The target was an acetyltransferase-like isoleucine patch superfamily enzyme from Pseudomonadota.

Target sequence: MKVLVSNRWVVIFLYSLYSYCSNLLWVVLDMLPKFLRDLVFKLLFKKFGQGGMLDYRCFVRYPWRVSIGNNVDINRGCELYSSMQTTEGVIVLEDHVVLGPGVIIFSSSHDYGALDLPDISSPVRICRHAWVGGKSIILPGVVIGEGAVVGAGSVVTKDVPPYCVAVGNPARVIKKRQLNSEDA

Starting minibinder sequence: SRRERARRRLRRNASRNWTDEDYYEYFVAEAADDPDDEERYLELYIDLGGDADEFYRRVQELR

The two are predicted to dock like this:
Amino acid sequence: MKVLVSNRWVVIFLYSLYSYCSNLLWVVLDMLPKFLRDLVFKLLFKKFGQGGMLDYRCFVRYPWRVSIGNNVDINRGCELYSSMQTTEGVIVLEDHVVLGPGVIIFSSSHDYGALDLPDISSPVRICRHAWVGGKSIILPGVVIGEGAVVGAGSVVTKDVPPYCVAVGNPARVIKKRQLNSEDA
Amino acid sequence: SRRERARRRLRRNASRNWTDEDYYEYFVAEAADDPDDEERYLELYIDLGGDADEFYRRVQELR
């Protein structure tokens, strides 16, 4: 009785405290100008590169498990849910990645093959020059290849090969990306 | 399985320049894994200059 009740009660209490403090931090960050936000981001994230912007109204869980390269734009309202469950629960955004508004990335999930839904985690990597359209959801373990495009509102459950366009829920590759002659 | 190994190999190379064969391997592996998507992957394979008979043969080898 008291062991199970105490453990669950303690876990919920500790998480609620973390959740409150984390929420307060992100509210405060939303009150600061970019240059101050970026200084704090360099301390919080595993890597926070130059030249881009993590926009307002975003949230990052466990930012020390998230690497953000150079010239990365993370538009308004994006949410990045990394994991502390394993070393595998990281999120990596390589150089020149663009996340449209309201994109959600998960590197954590639950194993639905068991009724108690144990935690699992798998890395997410979004490779250089990839563009994830707004309101898309990226699931754990997904690799978005270099130069790939994810159409807005997609749910990405599988890898997207380099320079391909994927759309839908679940997202499917619909074509190879055509680059302008200047960029080819 | 061969499909899983092929998919893992392609994932490791997600940031390098892919040749037509890299795309062919990926499309074939995905089609073998999900028959409902086979026609879509065939179209992608052909759009890159691939042969339809070769596609079906390669998919059958993974199934």
């Amino acid at each position: 009785m008291k062991v199970l009740v105490s453990n669950r009660w303690v876990v919920i209490f500790l998480y609620s405290l973390y959740s409150y403090c984390s929420n307060l931090l992100w509210v405060v960050l939303d009150m600061l100008p970019k240059f101050l936000r970026d200084l704090v981001f360099k301390l919080l994230f595993k890597k926070f590169g130059q030249g881009g912007m993590l926009d307002y109204r975003c949230f990052v869980r466990y930012p020390w498990r998230v690497s953000i390269g150079n010239n990365v734009d993370i538009n308004r309202g994006c949410e990045l849910y990394s994991s502390m469950q394993t070393t595998e629960g990281v999120i990596v955004l390589e150089d020149h990645v663009v996340l449209g508004p309201g994109v959600i990335i998960f590197s954590s999930s639950h194993d639905y093959g068991a009724l108690d839904l144990p935690d699992i985690s798998s890395p997410v990597r979004i490779c250089r020059h990839a563009w994830v359209g707004g309101k898309s959801i990226i699931l754990p373990g997904v690799v978005i290849g270099e130069g790939a495009v994810v159409g807005a509102g997609s749910v990405v459950t599988k890898d997207v090969p380099p320079y391909c366009v994927a759309v839908g829920n679940p997202a499917r590759v619909i074509k190879k990306r055509q680059l302008n002659s200047e960029d080819a | 399985s061969r499909r899983e190994r092929a998919r893992r190999r392609l994932r490791r190379n997600a940031s390098r320049n892919w040749t037509d064969e890299d795309y062919y391997e990926y499309f074939v592996a995905e089609a073998a894994d999900d028959p409902d998507d086979e026609e879509r992957y065939l179209e992608l394979y052909i759009d890159l200059g691939g042969d339809a008979d070769e596609f079906y043969r390669r998919v059958q080898e993974l199934r």

All structures and changes in binding described here were computed, not measured.

The first trial made the edit E43R in the binder's third helix, where Glu43 had no lasting contact with the target. With this edit included, the binder was predicted to track the starting design closely, and that design remained the reference. Arg43 found no partner either, which probably explained why reversing the charge mattered so little.

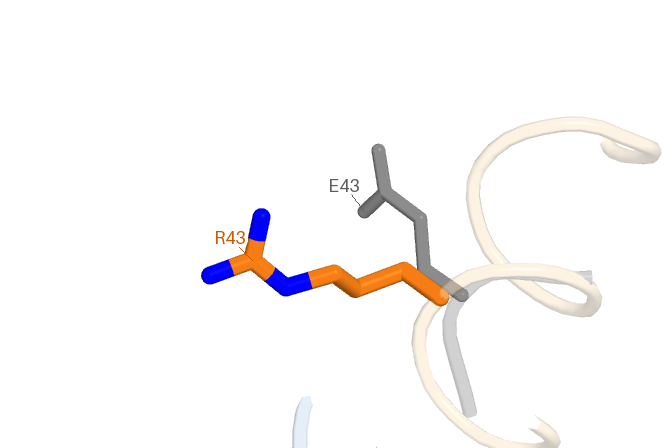
E43R, with the old side chain gray and the new one orange; target residues, blue in the close-ups, are too distant to appear here. Only one of the repeated predictions is pictured each time, with dashes for its possible hydrogen bonds; the discussion ignores those that don't recur across predictions.

A14I+S15G altered the loop after the first helix. Ala14 had made a backbone-to-backbone hydrogen bond with target Glu146, and Ser15 had hydrogen-bonded to target Glu94 and Arg125. The computed verdict was that the pair stabilized binding, and it became the reference. Ile14 kept the backbone bond and settled against target Val143, Gly145, Asp159, Pro161 and Pro162, while Gly15 only grazed the surface. Binder Tyr26 exchanged a hydrogen bond to the target's Asp159 backbone for contact with Val173. Covering a largely nonpolar patch plausibly outweighed the lost bonds, although neither edit was tested alone.

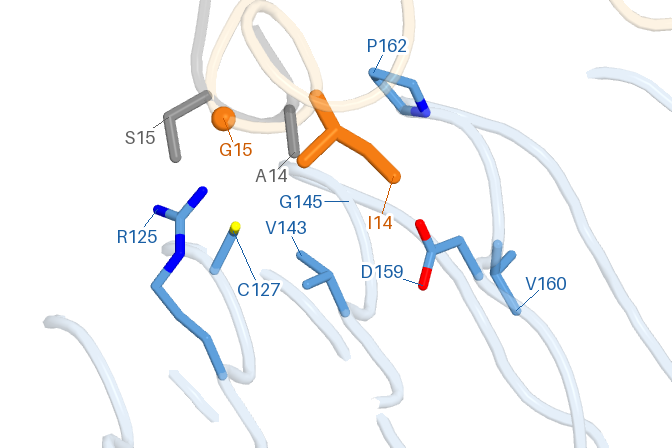
A14I+S15G beside target Arg125, Cys127, Val143, Gly145 and Pro162.

I14K+G15Q+R40Y replaced that isoleucine, the neighboring glycine and binder Arg40, which lay near the like charge of target Arg172. Against the reference, predicted binding was far worse. No reliable bound arrangement emerged, so the new contacts were unknown. A charged lysine on the nonpolar patch was one possible cause among the three edits.

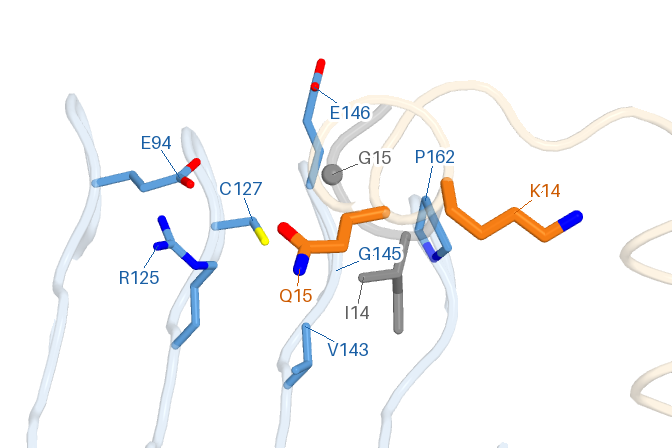
I14K+G15Q with target Glu94, Arg125, Val143 and Glu146.

I14L+Y26M changed Ile14 on its patch and, in the second helix, Tyr26, which rested on target Pro161 and Val173. With these edits, the binder was predicted to rank below the reference. Leu14 retained all of the isoleucine's partners, whereas Met26 reached Pro161 but not Val173. This pointed toward the missing ring, though leucine's different branching could also have contributed.

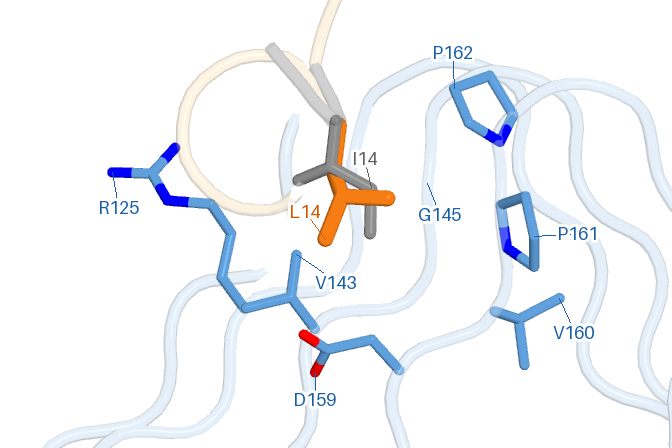
I14L among target Val143, Gly145, Asp159, Pro161 and Pro162.

I14P+R40A+R63Q again replaced the packed Ile14, along with Arg40 near target Arg172 and the terminal Arg63, which had no regular partner. The combination appeared strongly detrimental to modelled binding. Pro14 preserved the backbone bond to target Glu146 but left the patch for Cys127, and Ala40 scarcely reached Arg172. Among other shifts, binder Arg7 approached the like charge of target Lys158. Uncovering the patch was a likely cost, though not an isolated one.

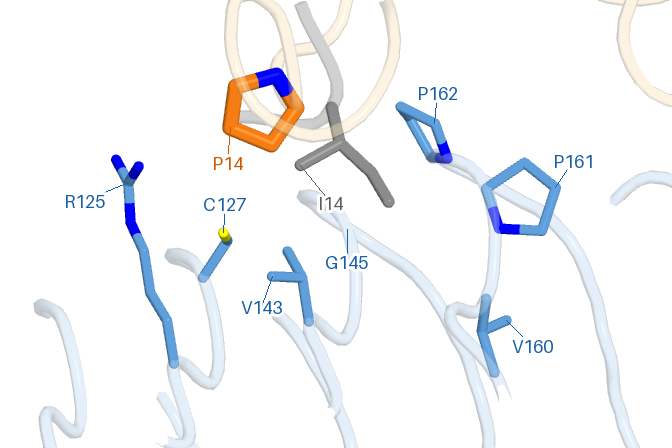
I14P with target Cys127, Val143, Gly145 and Pro161.

R11Q lay in the first helix, where Arg11 formed a salt bridge with target Asp159 and a hydrogen bond to the backbone of Gly141. As long as it carried this edit, the binder was expected to underperform the reference. Gln11 still leaned on Asp159 but made neither polar interaction, presumably because it lacked arginine's charge and reach.

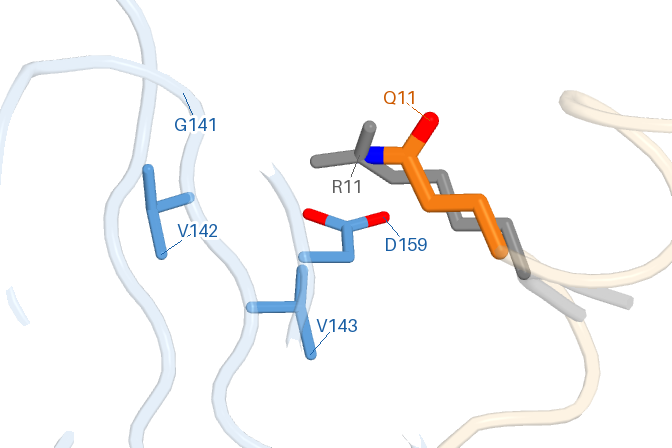
R11Q beside target Gly141, Val142, Val143 and Asp159.

Y26L removed the binder ring that spanned target Pro161 and Val173. The change was computed to be strongly destabilizing for binding. Leu26 touched only Pro161, as methionine had. Because this edit stood alone, it suggested that the broad aromatic side chain covered the surface in a way these aliphatic ones could not.

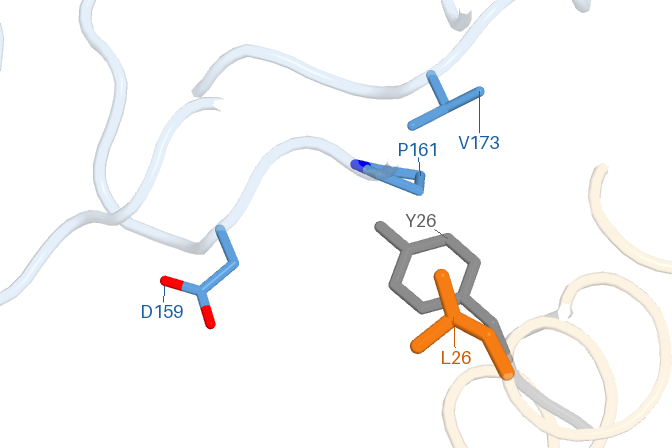
Y26L with target Asp159, Pro161 and Val173.

R11L+N17G replaced the arginine linked to target Gly141 and Asp159, and a loop asparagine that brushed target Glu146 and Tyr163. Compared with the reference, the prediction came out far worse. Leu11 merely rested against Asp159, Gly17 had no persistent contact, and binder Tyr26 slipped off target Val173. Losing the arginine's polar bonds probably hurt again, and glycine may also have loosened the loop.

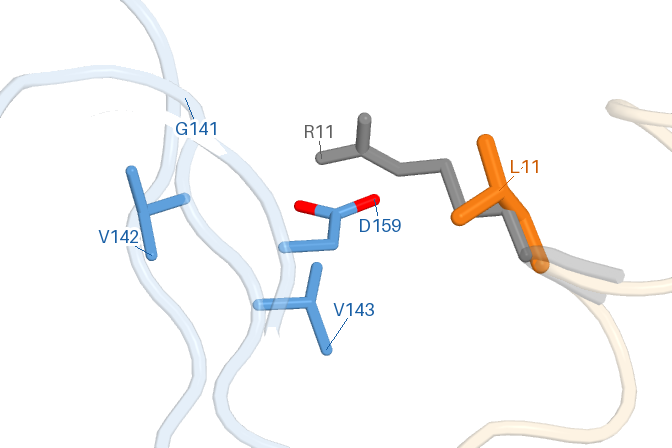
R11L beside target Gly141, Val143 and Asp159.

Y23F took the hydroxyl from Tyr23 in the second helix, a residue that hydrogen-bonded to the backbone of target Pro162 and lay against Cys164 and Lys176. With this edit, predicted binding ranked alongside that of the reference, which was retained. Phe23 lost the bond but kept the packing, and binder Asn17 gained contact with target Tyr163. The ring seemed to matter more than its hydroxyl.

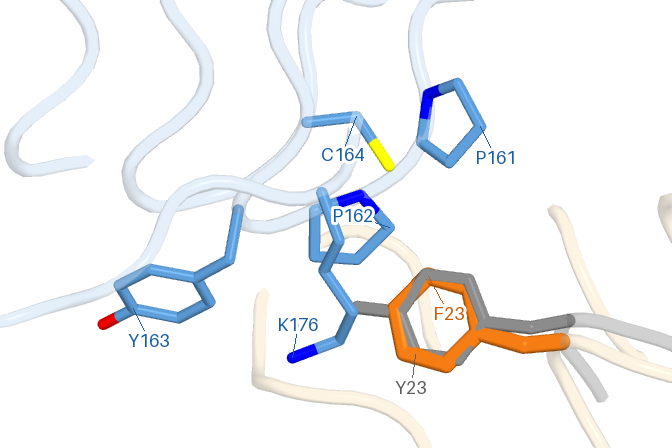
Y23F with target Pro162, Tyr163, Cys164 and Lys176.

R16K exchanged a loop arginine that only skimmed target Glu146 and Pro162. It appeared inconsequential for predicted binding and was not kept. Lys16 made the same glancing contacts, consistent with a peripheral position that accepted either positive side chain.

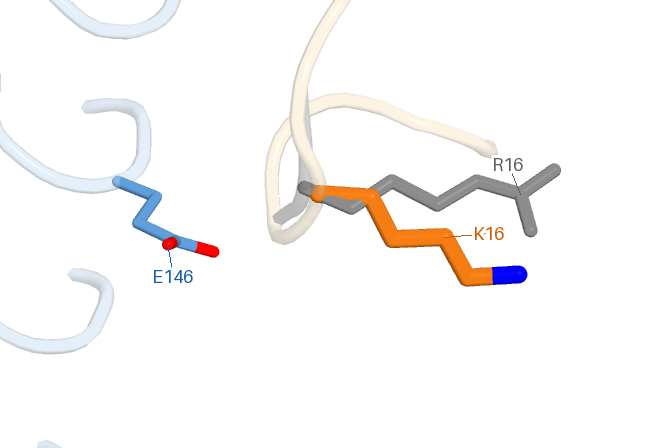
R16K near target Glu146.

I14M replaced the isoleucine seated on target Val143, Gly145, Asp159, Pro161 and Pro162. With methionine in place, the binder was expected to outbind the reference, and it took over that role. Met14 had the same partners and the same backbone bond, so its contacts alone did not explain the gain. Its flexible, unbranched chain may have let the loop settle more closely, since binder Arg11 now packed against target Asp159, and binder Asn17 against target Tyr163.

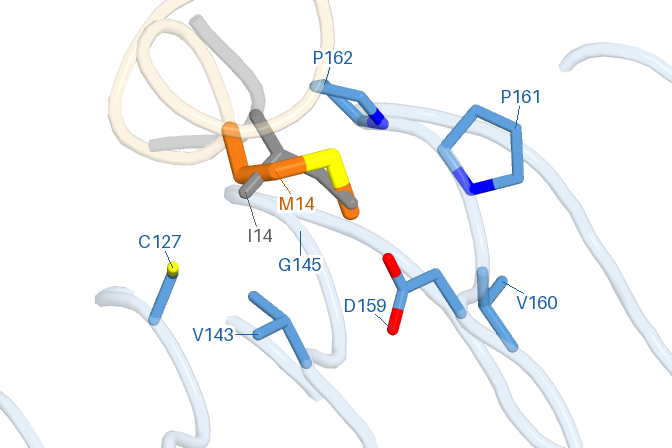
I14M among target Val143, Gly145, Asp159, Pro161 and Pro162.

N17E+A29L+E43R changed Asn17, which rested on target Tyr163, and the helical residues Ala29 and Glu43, which had no lasting target contacts. The modelled verdict was a stabilization of binding, and all three edits entered the reference. Glu17 stayed on Tyr163 and added a salt bridge to target Lys176, while Leu29 and Arg43 remained unengaged. The bridge was the most direct explanation, especially as E43R had earlier been neutral, but the trial did not separate the edits.

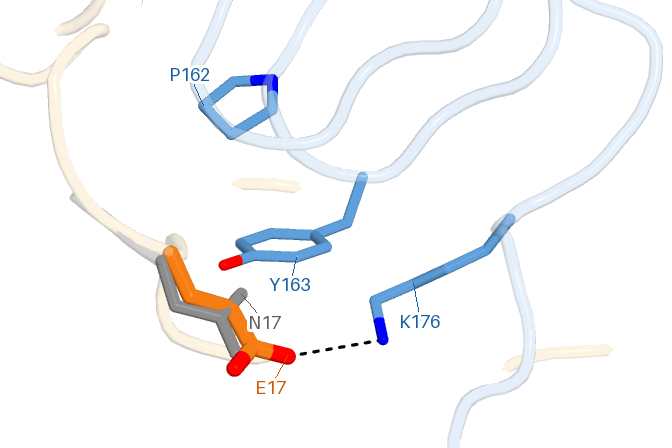
N17E with target Pro162, Tyr163 and Lys176.

Y23D replaced the binder tyrosine that bonded to the target's Pro162 backbone and now lay across Pro162, Cys164 and Lys176. Set against the reference, computed binding was far worse. Asp23 formed a salt bridge with Lys176 but abandoned the other partners, and binder Glu17 lost both its own bridge and its contact with target Tyr163. The new carboxylate apparently competed for a lysine that was already paired, while giving up the ring's packing.

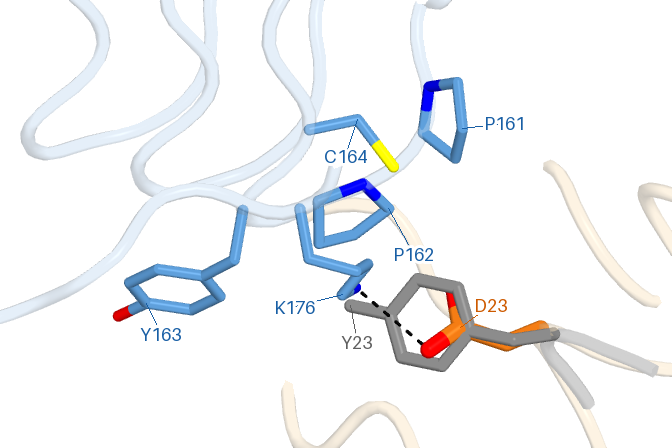
Y23D beside target Pro162, Tyr163, Cys164 and Lys176.

G15N+R16Q+E30L altered two loop residues at the fringe of the interface and Glu30, which formed a salt bridge from the second helix to target Lys158. With these edits, the binder was predicted to rank far below the reference. Asn15 met target Cys127 and the Gln16 backbone bonded to target Glu146, but Leu30 had no partner. Binder Met14, Arg40 and Leu44 also lost interactions with target Pro161, Val173 and Lys175, respectively. The missing bridge, a loop reshaped without its glycine, or both could have been responsible.

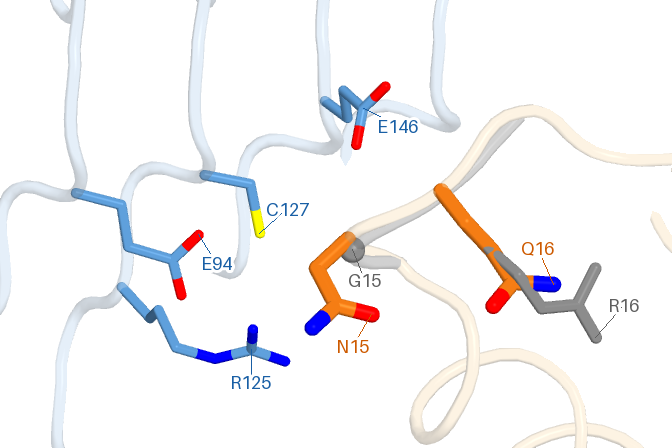
G15N+R16Q with target Glu94, Arg125, Cys127 and Glu146.

M14F+G15Q replaced the methionine on the nonpolar patch and the glycine that grazed target Arg125, Cys127 and Glu146. The pair appeared detrimental to predicted binding. Phe14 kept the methionine's partners and added target Val160, while Gln15 hydrogen-bonded to target Glu94 and lay against Arg125. These added contacts did not explain the decline; the two bulkier residues may have strained the loop.

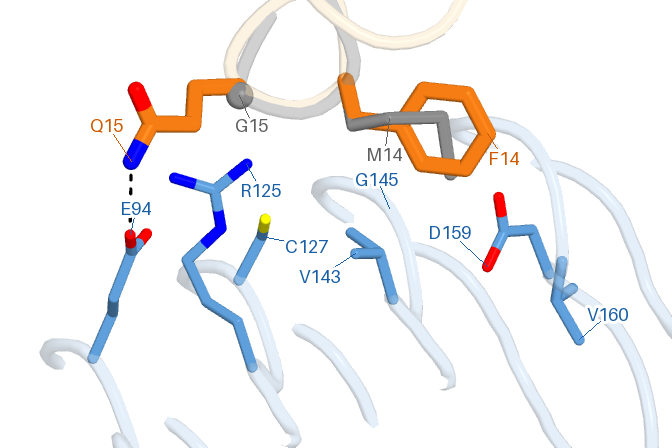
M14F+G15Q among target Glu94, Arg125, Val143, Asp159 and Val160.

The best design was therefore the one from the twelfth trial. It differed from the start by A14M+S15G+N17E+A29L+E43R and was predicted to bind far better, with a confidently modelled interface.

Final sequence: SRRERARRRLRRNMGREWTDEDYYEYFVLEAADDPDDEERYLRLYIDLGGDADEFYRRVQELR

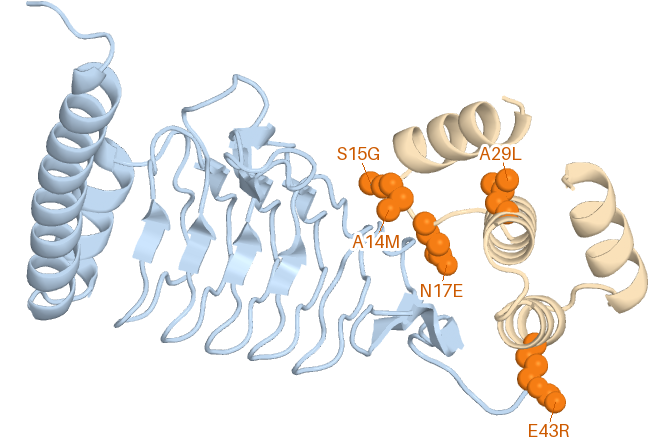
The final complex, with the target pale blue, the binder pale orange and the side chains that differ from the start as orange spheres.

The predictions favored a nonpolar side chain at binder position 14, with methionine the best tried, covering the target patch around Val143, Pro161 and Pro162 while its backbone bonded to Glu146. They favored glycine beside it, although position 15 was never changed alone. Aromatic rings were preferred in the second helix: tyrosine at 26 across target Pro161 and Val173, and tyrosine or phenylalanine at 23 against target Cys164 and Lys176. Around this core they favored complementary charges, most clearly binder Arg11 with target Asp159 and, on the evidence of combined edits, binder Glu17 and Glu30 with target Lys176 and Lys158. The binder's Trp18, Leu44 and Leu48 added packing, and its Asp34 and Asp37 paired with target Arg172, but none of these was varied. The changes to avoid, by these predictions, were removing either ring or Arg11 and, less certainly, placing lysine or proline at 14, crowding the loop, or losing the charge at 30.